# Mutating an antibody against SET domain-containing protein 4

A lone tryptophan, with its broad aromatic ring, stood out in a mostly helical site on SET domain-containing protein 4 from Boreoeutheria. The binder was an antibody Fv, and each step mutated the running best and was compared with it. All structures and binding effects described here came from computation rather than measurement.

Target sequence, possibly a single domain: MYQVTDSFSYFRNLTFGWDGPSWRLLTALKLLCLEAEEFTCWKKVLLGEIISDTNEKTSLDIAQKICHYFIEETNAVLQKVSHMKDEESALINQLTLVETLWTEELKILQASAEILTSLQTAFT

Starting design: VH: QVQLVQSGAEVKKPGASVKVSCKASGYNSQYLILHWVRQAPGQRLEWMGDIIMYRGKIGYNQKFKGRVTITRDTSASTAYMELSSLRSEDTAVYYCARFLYGTLASWGQGTLVTVSS VL: DIVMTQSPLSLPVTPGEPASISCRSRQSLPSDSSYTYYAWYLQKPGQSPQLLIYKGSNRFSGVPDRFSGSGSGTDFTLKISRVEAEDVGVYYCFQSYKRPFTFGGGTKLEIK

Computed backbone of the complex, before any changes:
């Protein structure tokens, strides 16, 4: 329980938060999405500059796909916990705590997904 | 949740300019997106333009090309909309709003700008 | 520009009865993408607009479940299953598919 909770919190701080995707994740995706003719712009990417609409659109699309992957994983965990609560009455308090923690992380991921959607609109 | 507080009402003469401010609090992410919308008395809402606050990408409604300028002060978490060469037809309430959920989710209180001789 | 046309312009309603407001876009709006491009607002007298429905059919936080949005393509509908006195105001549809973003002309809902 302790190690799982710590890993989950650490993971979310590295990727997605209430205020949107982490700067680190988005910057890495922008670097990976550089077209060949854009490689000389890598320093501008590290400074947070918009170097092309294509780079922004592609990196945001990938960030959104990653965010939705985590939403699906979180929902799968919540479904499993709900099933275990029905079958493991002796663990109901512990399972309720786990359910509460993962529900809050789902809300965080959903907040980032909406921010990503809004940003994607600016580059279409 | 974000709160958007706008500057106060203004009275201007034709030919002057007006600059309306919109201060955001409760959300200072690099991903903040603000839009400007106006409403003349008895008329529909009219979209003027947008800005990604901390990245400086700006879009304008071409209807206002050459007269509207959107700027920002990221240290103050404040966006500005300046409308120049004012005419009586520019009398309206001017709103800022946060773009989220694919639409204008949170709105400022509005700023009445009156253009009269 | 994508013209958004609302009907009716004025809608007097007896409290407790349903109401329906139509919005028609001059161009088809995508409805099945990750970018759902229309919304509904209520502007009460003397107030800023407030979001009711986003992405076509999602109720915004705090909006009662008597409000629902539907439609696709060029035709969109806001329904109120049982009108209450607090629902009085002007309703606007809005598209965010193509810049410049545009609002409908408004529908004034009044209590008979």
């Amino acid at each position: 329980m302790y190690q799982v909770t710590d890993s989950f919190s650490y993971f979310r701080n590295l990727t997605f938060g209430w205020d949107g995707p982490s700067w680190r994740l988005l910057t890495a995706l922008k670097l990976l999405c550089l077209e060949a003719e854009e490689f000389t712009c890598w320093k501008k990417v590290l400074l947070g500059e918009i170097i092309s609409d294509t780079n922004e659109k592609t990196s945001l699309d990938i960030a959104q796909k990653i965010c939705h992957y985590f939403i699906e994983e979180t929902n799968a965990v919540l479904q499993k916990v709900s099933h275990m609560k029905d079958e493991e009455s002796a663990l109901i308090n512990q399972l309720t705590l786990v359910e509460t923690l993962w529900t809050e992380e789902l809300k965080i991921l959903q907040a980032s997904a909406e921010i990503l959607t809004s940003l994607q609109t600016a580059f279409t | 949740q974000v709160q958007l507080v706008q500057s106060g009402a203004e009275v201007k003469k034709p030919g002057a300019s007006v600059k309306v401010s919109c201060k955001a609090s409760g959300y200072n992410s690099q991903y903040l997106i603000l839009h400007w919308v106006r409403q003349a008395p008895g008329q529909r809402l009219e979209w003027m333009g947008d800005i990604i606050m901390y990245r400086g990408k700006i879009g304008y409604n071409q209807k206002f090309k050459g007269r509207v300028t959107i700027t920002r002060d990221t240290s103050a978490s404040t966006a500005y909309m300046e409308l120049s060469s004012l005419r009586s037809e520019d009398t309206a309430v001017y709103y800022c709003a946060r773009f989220l959920y694919g639409t204008l989710a949170s709105w400022g209180q509005g700023t009445l700008v009156t253009v009269s001789s | 520009d994508i013209v958004m046309t609302q009907s009716p312009l004025s809608l007097p309603v007896t409290p407790g009865e349903p109401a329906s407001i139509s919005c028609r876009s001059r161009q088809s709006l995508p409805s099945d993408s990750s970018y759902t491009y229309y919304a509904w607002y209520l502007q009460k007298p003397g107030q800023s607009p407030q979001l009711l429905i986003y992405k076509g059919s999602n109720r915004f936080s705090g909006v009662p479940d008597r409000f629902s949005g539907s439609g696709s393509g060029t035709d969109f509908t806001l329904k109120i299953s049982r009108v209450e006195a607090e629902d009085v105001g002007v309703y606007y549809c809005f598209q965010s598919y193509k810049r410049p973003f545009t609002f409908g002309g408004g529908t004034k809902l009044e209590i008979k």

Numbering is sequential along each chain, and antibody residues are marked heavy or light. The tryptophan, target Trp23, shared the site with hydrophobic Leu26, Ile115 and Leu119 and acidic Asp19, Asp53, Glu56 and Glu114. The heavy chain made most of the starting contacts.

## Step 1: heavy p.Tyr31Trp/p.Leu100Phe

Heavy p.Tyr31Trp/p.Leu100Phe ranked far lower than the start and was dropped. Heavy Tyr31, in CDR-H1, and heavy Leu100, in CDR-H3, had both rested against target Ile115. Larger side chains may have crowded that spot, but the variant could not be placed reliably on the target.

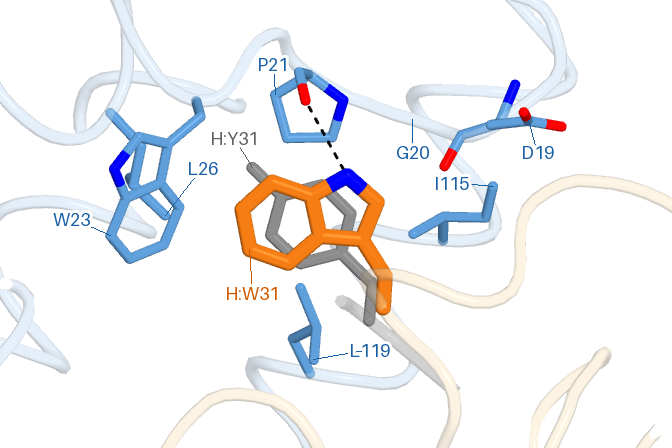
Heavy p.Tyr31Trp, with the old side chain gray and the new one orange, near target Pro21, Trp23 and Ile115 in blue. These views use one predicted model apiece and draw its polar contacts as dashes; the discussion ignores those that don't recur across predictions.

## Step 2: heavy p.Ile58Thr

Heavy p.Ile58Thr was predicted to boost binding and became the running best. Neither side chain at this CDR-H2 position touched the target consistently. Elsewhere, heavy Tyr31 and Tyr54 gained contact with target Trp23, and heavy Asn28 met target Asp19, whose backbone lost its hydrogen bond from heavy Ser29. The benefit was probably indirect, through a shift in how the loops sat.

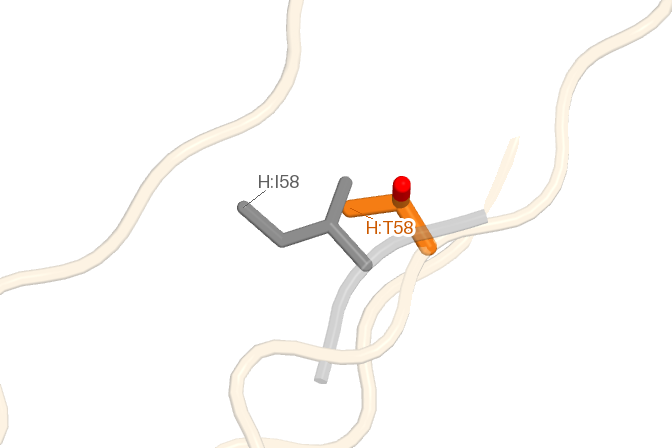
Heavy p.Ile58Thr, with no target residue near enough to draw.

## Step 3: heavy p.Asn28Thr/p.Arg55Ser

Heavy p.Asn28Thr/p.Arg55Ser left predicted binding about the same and was not kept. Heavy Thr28 only grazed target Asp19. In CDR-H2, heavy Ser55 still met target Ile50 but lost arginine's contact with Phe123 and salt bridge to Asp53. The restored heavy Ser29 hydrogen bond and added packing by heavy Ile52 may have compensated.

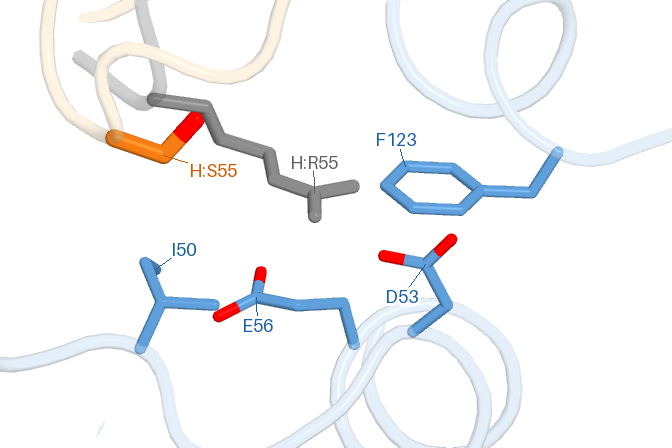
Heavy p.Arg55Ser beside target Ile50, Asp53, Glu56 and Phe123.

## Step 4: light p.Tyr35Ile

With light p.Tyr35Ile the design ranked lower, so tyrosine stayed. This CDR-L1 ring had merely brushed target Thr117, and isoleucine made no lasting contact. So small a loss did not readily explain the result.

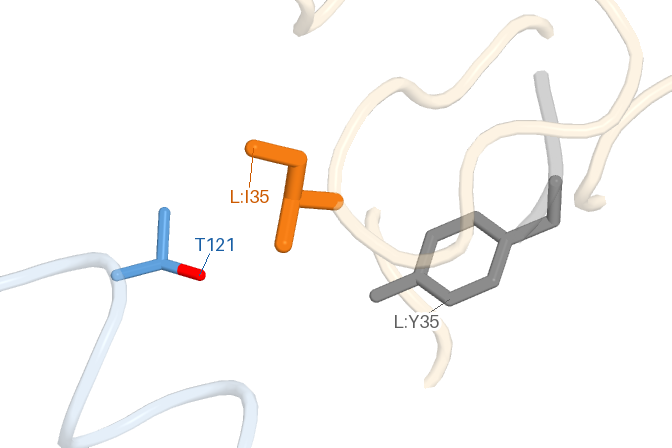
Light p.Tyr35Ile near target Thr121, with the old binder overlaid on the new pose.

## Step 5: heavy p.Tyr27Trp/p.Ile33Leu

Heavy p.Tyr27Trp/p.Ile33Leu, both in CDR-H1, was predicted to diminish binding and was discarded. Heavy Trp27 lay against target Trp18 instead of Asp19. Heavy Leu33 preserved contact with target Ser118 and Leu119, but heavy Tyr54 lost touch with that leucine. Either change of shape could have been responsible.

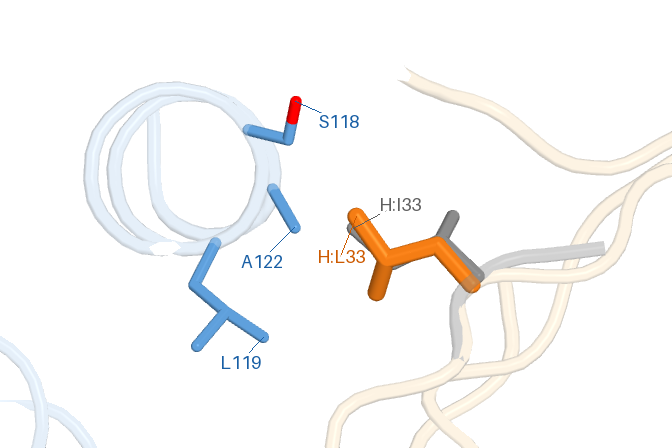
Heavy p.Ile33Leu beside target Ser118, Leu119 and Ala122.

## Step 6: heavy p.Ile52Val/light p.Ser34Gly

Heavy p.Ile52Val/light p.Ser34Gly ranked about level, leaving the running best in place. Heavy Ile52 had pressed against target Ala122, whereas the shorter valine skimmed it and target Leu119. Light position 34 had no stable contact in either form.

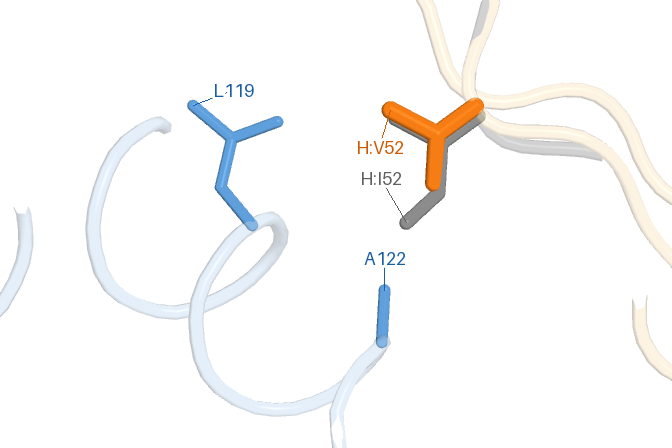
Heavy p.Ile52Val near target Leu119 and Ala122.

## Step 7: heavy p.Tyr31Leu/p.Arg55Asp

Heavy p.Tyr31Leu/p.Arg55Asp was predicted to diminish binding sharply and was set aside. Heavy Tyr31 had nestled among target Gly20, Pro21, Trp23, Leu26, Ile115 and Leu119, hydrogen bonding to the Pro21 backbone. Leucine's side chain could not supply that bond, and heavy Asp55 may have repelled target Asp53. Without a dependable model of the complex, both explanations remained inferences.

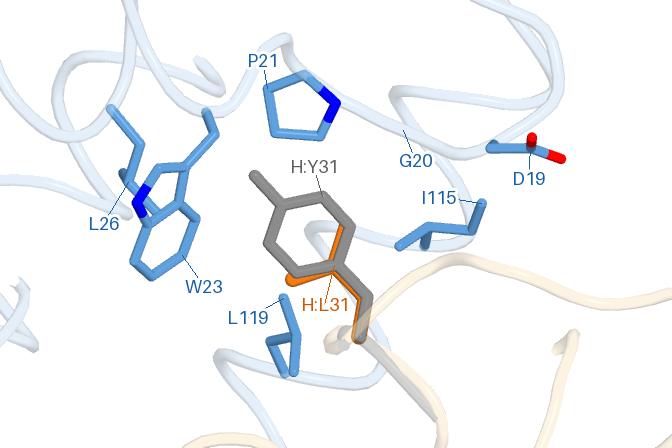
Heavy p.Tyr31Leu overlaid on the earlier pose, among target Pro21, Trp23, Leu26 and Leu119.

## Step 8: heavy p.Tyr31Trp

Heavy p.Tyr31Trp made little difference to predicted binding and was not adopted. Tryptophan reproduced tyrosine's packing and its hydrogen bond to target Pro21, suggesting that another ring with a donor group suited this pocket. It also pointed to heavy p.Leu100Phe, or the pairing, as the problem in step 1, although heavy position 58 had since changed.

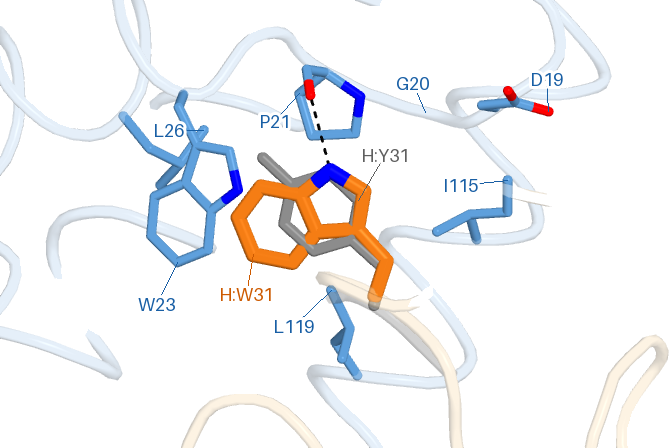
Heavy p.Tyr31Trp among target Pro21, Trp23, Ile115 and Leu119.

## Step 9: heavy p.Tyr31Met/light p.Tyr35Phe

Heavy p.Tyr31Met/light p.Tyr35Phe ranked lower and went no further. Methionine retained most of the hydrophobic packing but lost target Gly20 and the hydrogen bond to Pro21. Light Phe35 gave up the faint contact with target Thr117. Both mutations removed a hydroxyl, and their costs could not be separated.

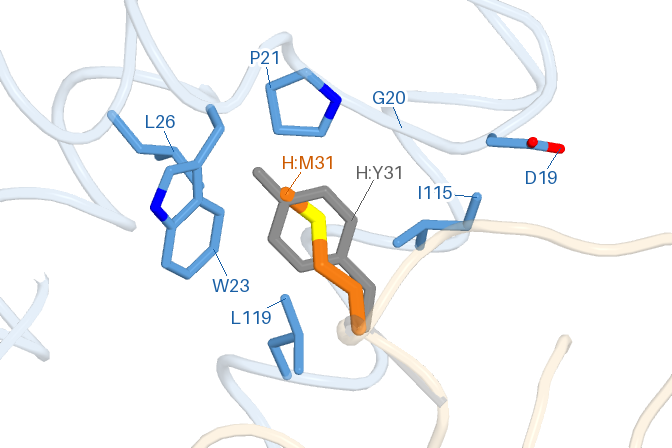
Heavy p.Tyr31Met near target Gly20, Pro21, Trp23 and Leu26.

## Step 10: heavy p.Tyr27Arg/p.Tyr101His

Heavy p.Tyr27Arg/p.Tyr101His ranked far lower, and the running best stood. Heavy Arg27 lost tyrosine's contact with target Asp19 despite its complementary charge. In CDR-H3, heavy His101 formed hydrogen bonds with target Glu114 and Ser118, but neither it nor heavy Leu100 packed against that glutamate any longer. The polar contacts apparently could not replace the lost packing.

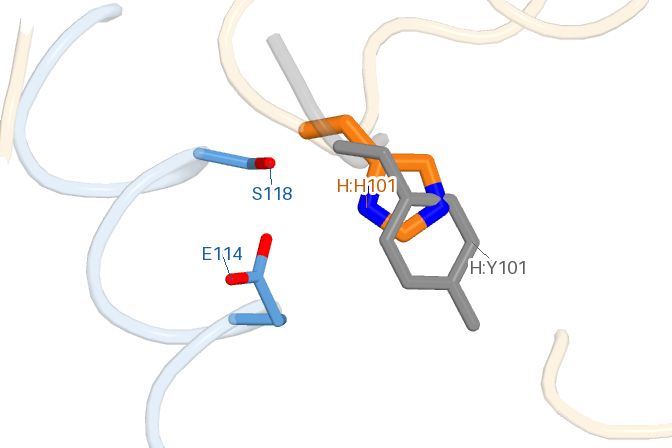
Heavy p.Tyr101His beside target Glu114 and Ser118.

## Step 11: heavy p.Ile52Val/p.Arg55Ser

Heavy p.Ile52Val/p.Arg55Ser ranked higher, and both mutations joined heavy Thr58 in the running best. The smaller side chains loosened contact with target Ala122 and gave up arginine's salt bridge to Asp53. However, heavy Lys57 now reached target Ala122, while heavy Ser29 and light Arg99 hydrogen bonded to the backbones of target Asp19 and Thr121, respectively. Trimming CDR-H2 may have let the surrounding loops settle. Each mutation had appeared earlier in a neutral pair, so neither earned the credit alone.

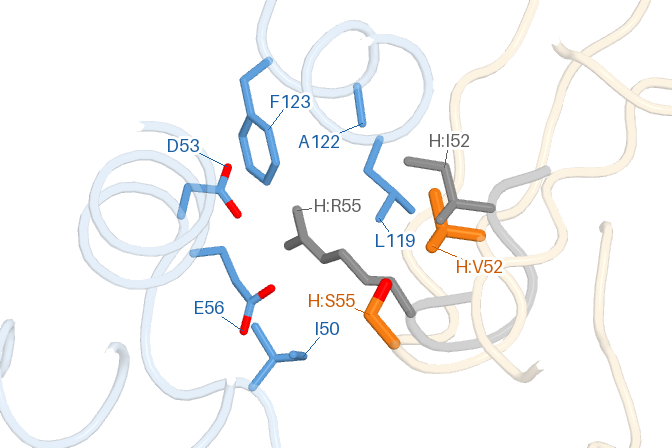
Heavy p.Ile52Val/p.Arg55Ser near target Ile50, Asp53, Leu119 and Ala122.

## Step 12: heavy p.Val52Asp/p.Tyr54Thr

Heavy p.Val52Asp/p.Tyr54Thr was predicted to diminish binding greatly and was rejected. Heavy Tyr54 had lain against target Trp23, Ile50 and Leu119 and hydrogen bonded to Glu56. The variant's placement was uncertain, but threonine was probably too short for that role, and aspartate would have brought charge near hydrophobic target Leu119 and Ala122.

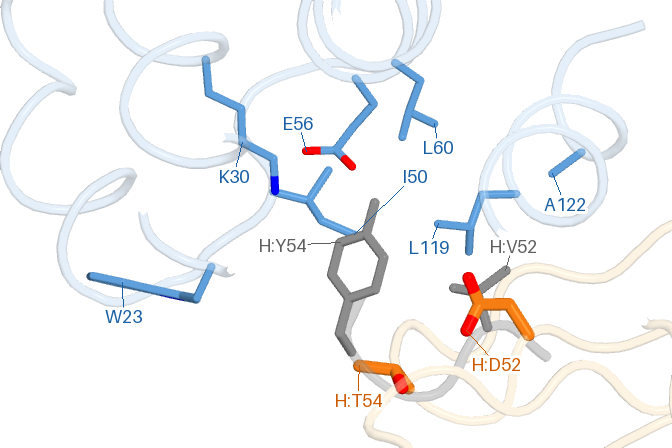
Heavy p.Val52Asp/p.Tyr54Thr near target Trp23, Ile50, Glu56 and Leu119.

## Step 13: heavy p.Ile33Val/p.Gly102Leu

Heavy p.Ile33Val/p.Gly102Leu was predicted to boost binding and was carried forward. Heavy Val33 maintained contact with target Ser118 and Leu119. Where heavy Gly102 had only grazed target Glu114, leucine rested on target Thr117. Light Arg99 added a hydrogen bond to the target Thr124 backbone, while the backbone bond from heavy Tyr101 to target Glu114 disappeared. Covering more helix surface plausibly helped, though neither mutation was tried alone.

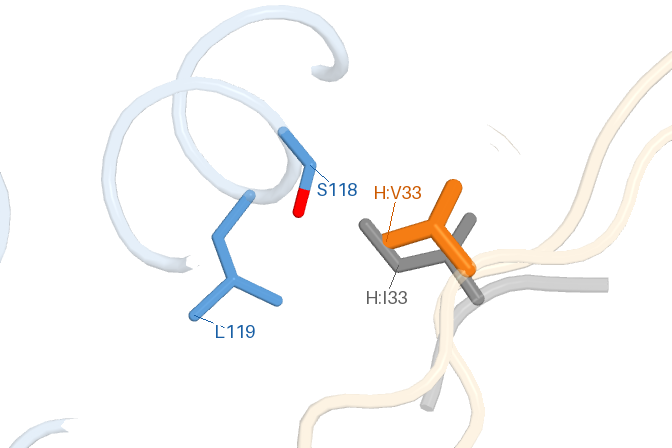
Heavy p.Ile33Val beside target Ser118 and Leu119.

## Step 14: heavy p.Tyr27Trp/p.Tyr54Phe

After heavy p.Tyr27Trp/p.Tyr54Phe the design ranked lower, so both tyrosines remained. Heavy Tyr27 had touched target Asp19 and Ile115 and hydrogen bonded to the Asp19 backbone, whereas tryptophan found no steady partner. Heavy Phe54 kept its packing but lacked the hydroxyl for target Glu56. Either loss could have mattered.

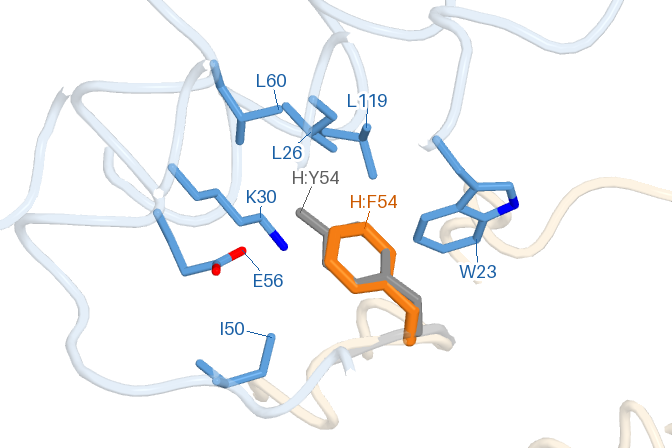
Heavy p.Tyr54Phe among target Trp23, Ile50, Glu56 and Leu119.

## Step 15: heavy p.Ser29Val/light p.Arg99Gly

Heavy p.Ser29Val/light p.Arg99Gly ranked much lower and was not retained. Heavy Ser29 had hydrogen bonded to the target backbone at Asp19, and light Arg99, in CDR-L3, had done so at Thr121 and Thr124. Removing both donors may have loosened the interface, though no trustworthy pose emerged to confirm it.

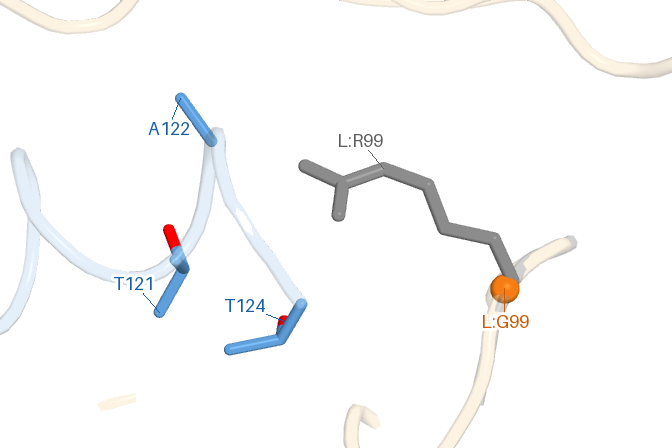
Light p.Arg99Gly overlaid on the earlier pose, near target Thr121, Ala122 and Thr124.

## The final design: heavy p.Ile33Val/p.Ile52Val/p.Arg55Ser/p.Ile58Thr/p.Gly102Leu

The overall best came from step 13. It ranked far higher than the start, and its interface was predicted with confidence.

Final sequence: VH: QVQLVQSGAEVKKPGASVKVSCKASGYNSQYLVLHWVRQAPGQRLEWMGDIVMYSGKTGYNQKFKGRVTITRDTSASTAYMELSSLRSEDTAVYYCARFLYLTLASWGQGTLVTVSS VL: DIVMTQSPLSLPVTPGEPASISCRSRQSLPSDSSYTYYAWYLQKPGQSPQLLIYKGSNRFSGVPDRFSGSGSGTDFTLKISRVEAEDVGVYYCFQSYKRPFTFGGGTKLEIK

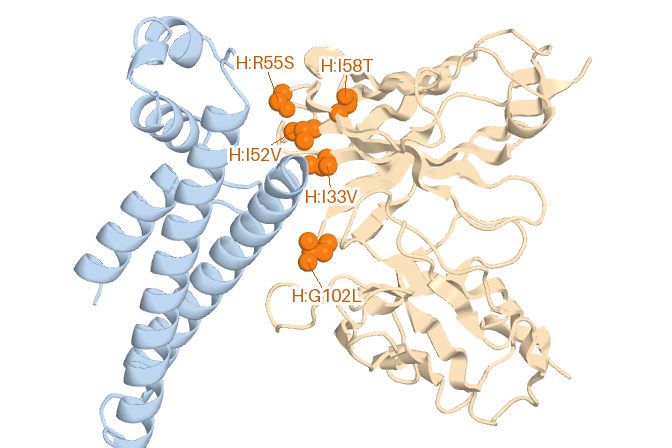
The final complex, with the target pale blue, the binder pale orange and the side chains changed from the start as orange spheres.

## What the predictions favored

The predictions favored aromatic side chains that could also donate hydrogen bonds: tyrosine or tryptophan at heavy 31 beside target Pro21 and Trp23, and tyrosine at heavy 27 and 54 for target Asp19 and Glu56. Heavy Ser29 and light Arg99 held the target backbone, while heavy Lys57 and light Lys55 paired with target Asp53 and Glu114. Heavy Phe99, Leu100, Tyr101 and Leu102 covered the target helix from Glu114 to Thr121.

Higher-ranking designs had threonine at heavy 58, compact valine and serine together at heavy 52 and 55, and valine at heavy 33 alongside leucine at 102. The predictions disfavored replacing light Tyr35. On the less certain evidence of paired mutations, they also argued against acids at heavy 52 or 55, extra bulk at heavy 27 or 100, and removing the interface's tyrosine rings or its donors to the target backbone.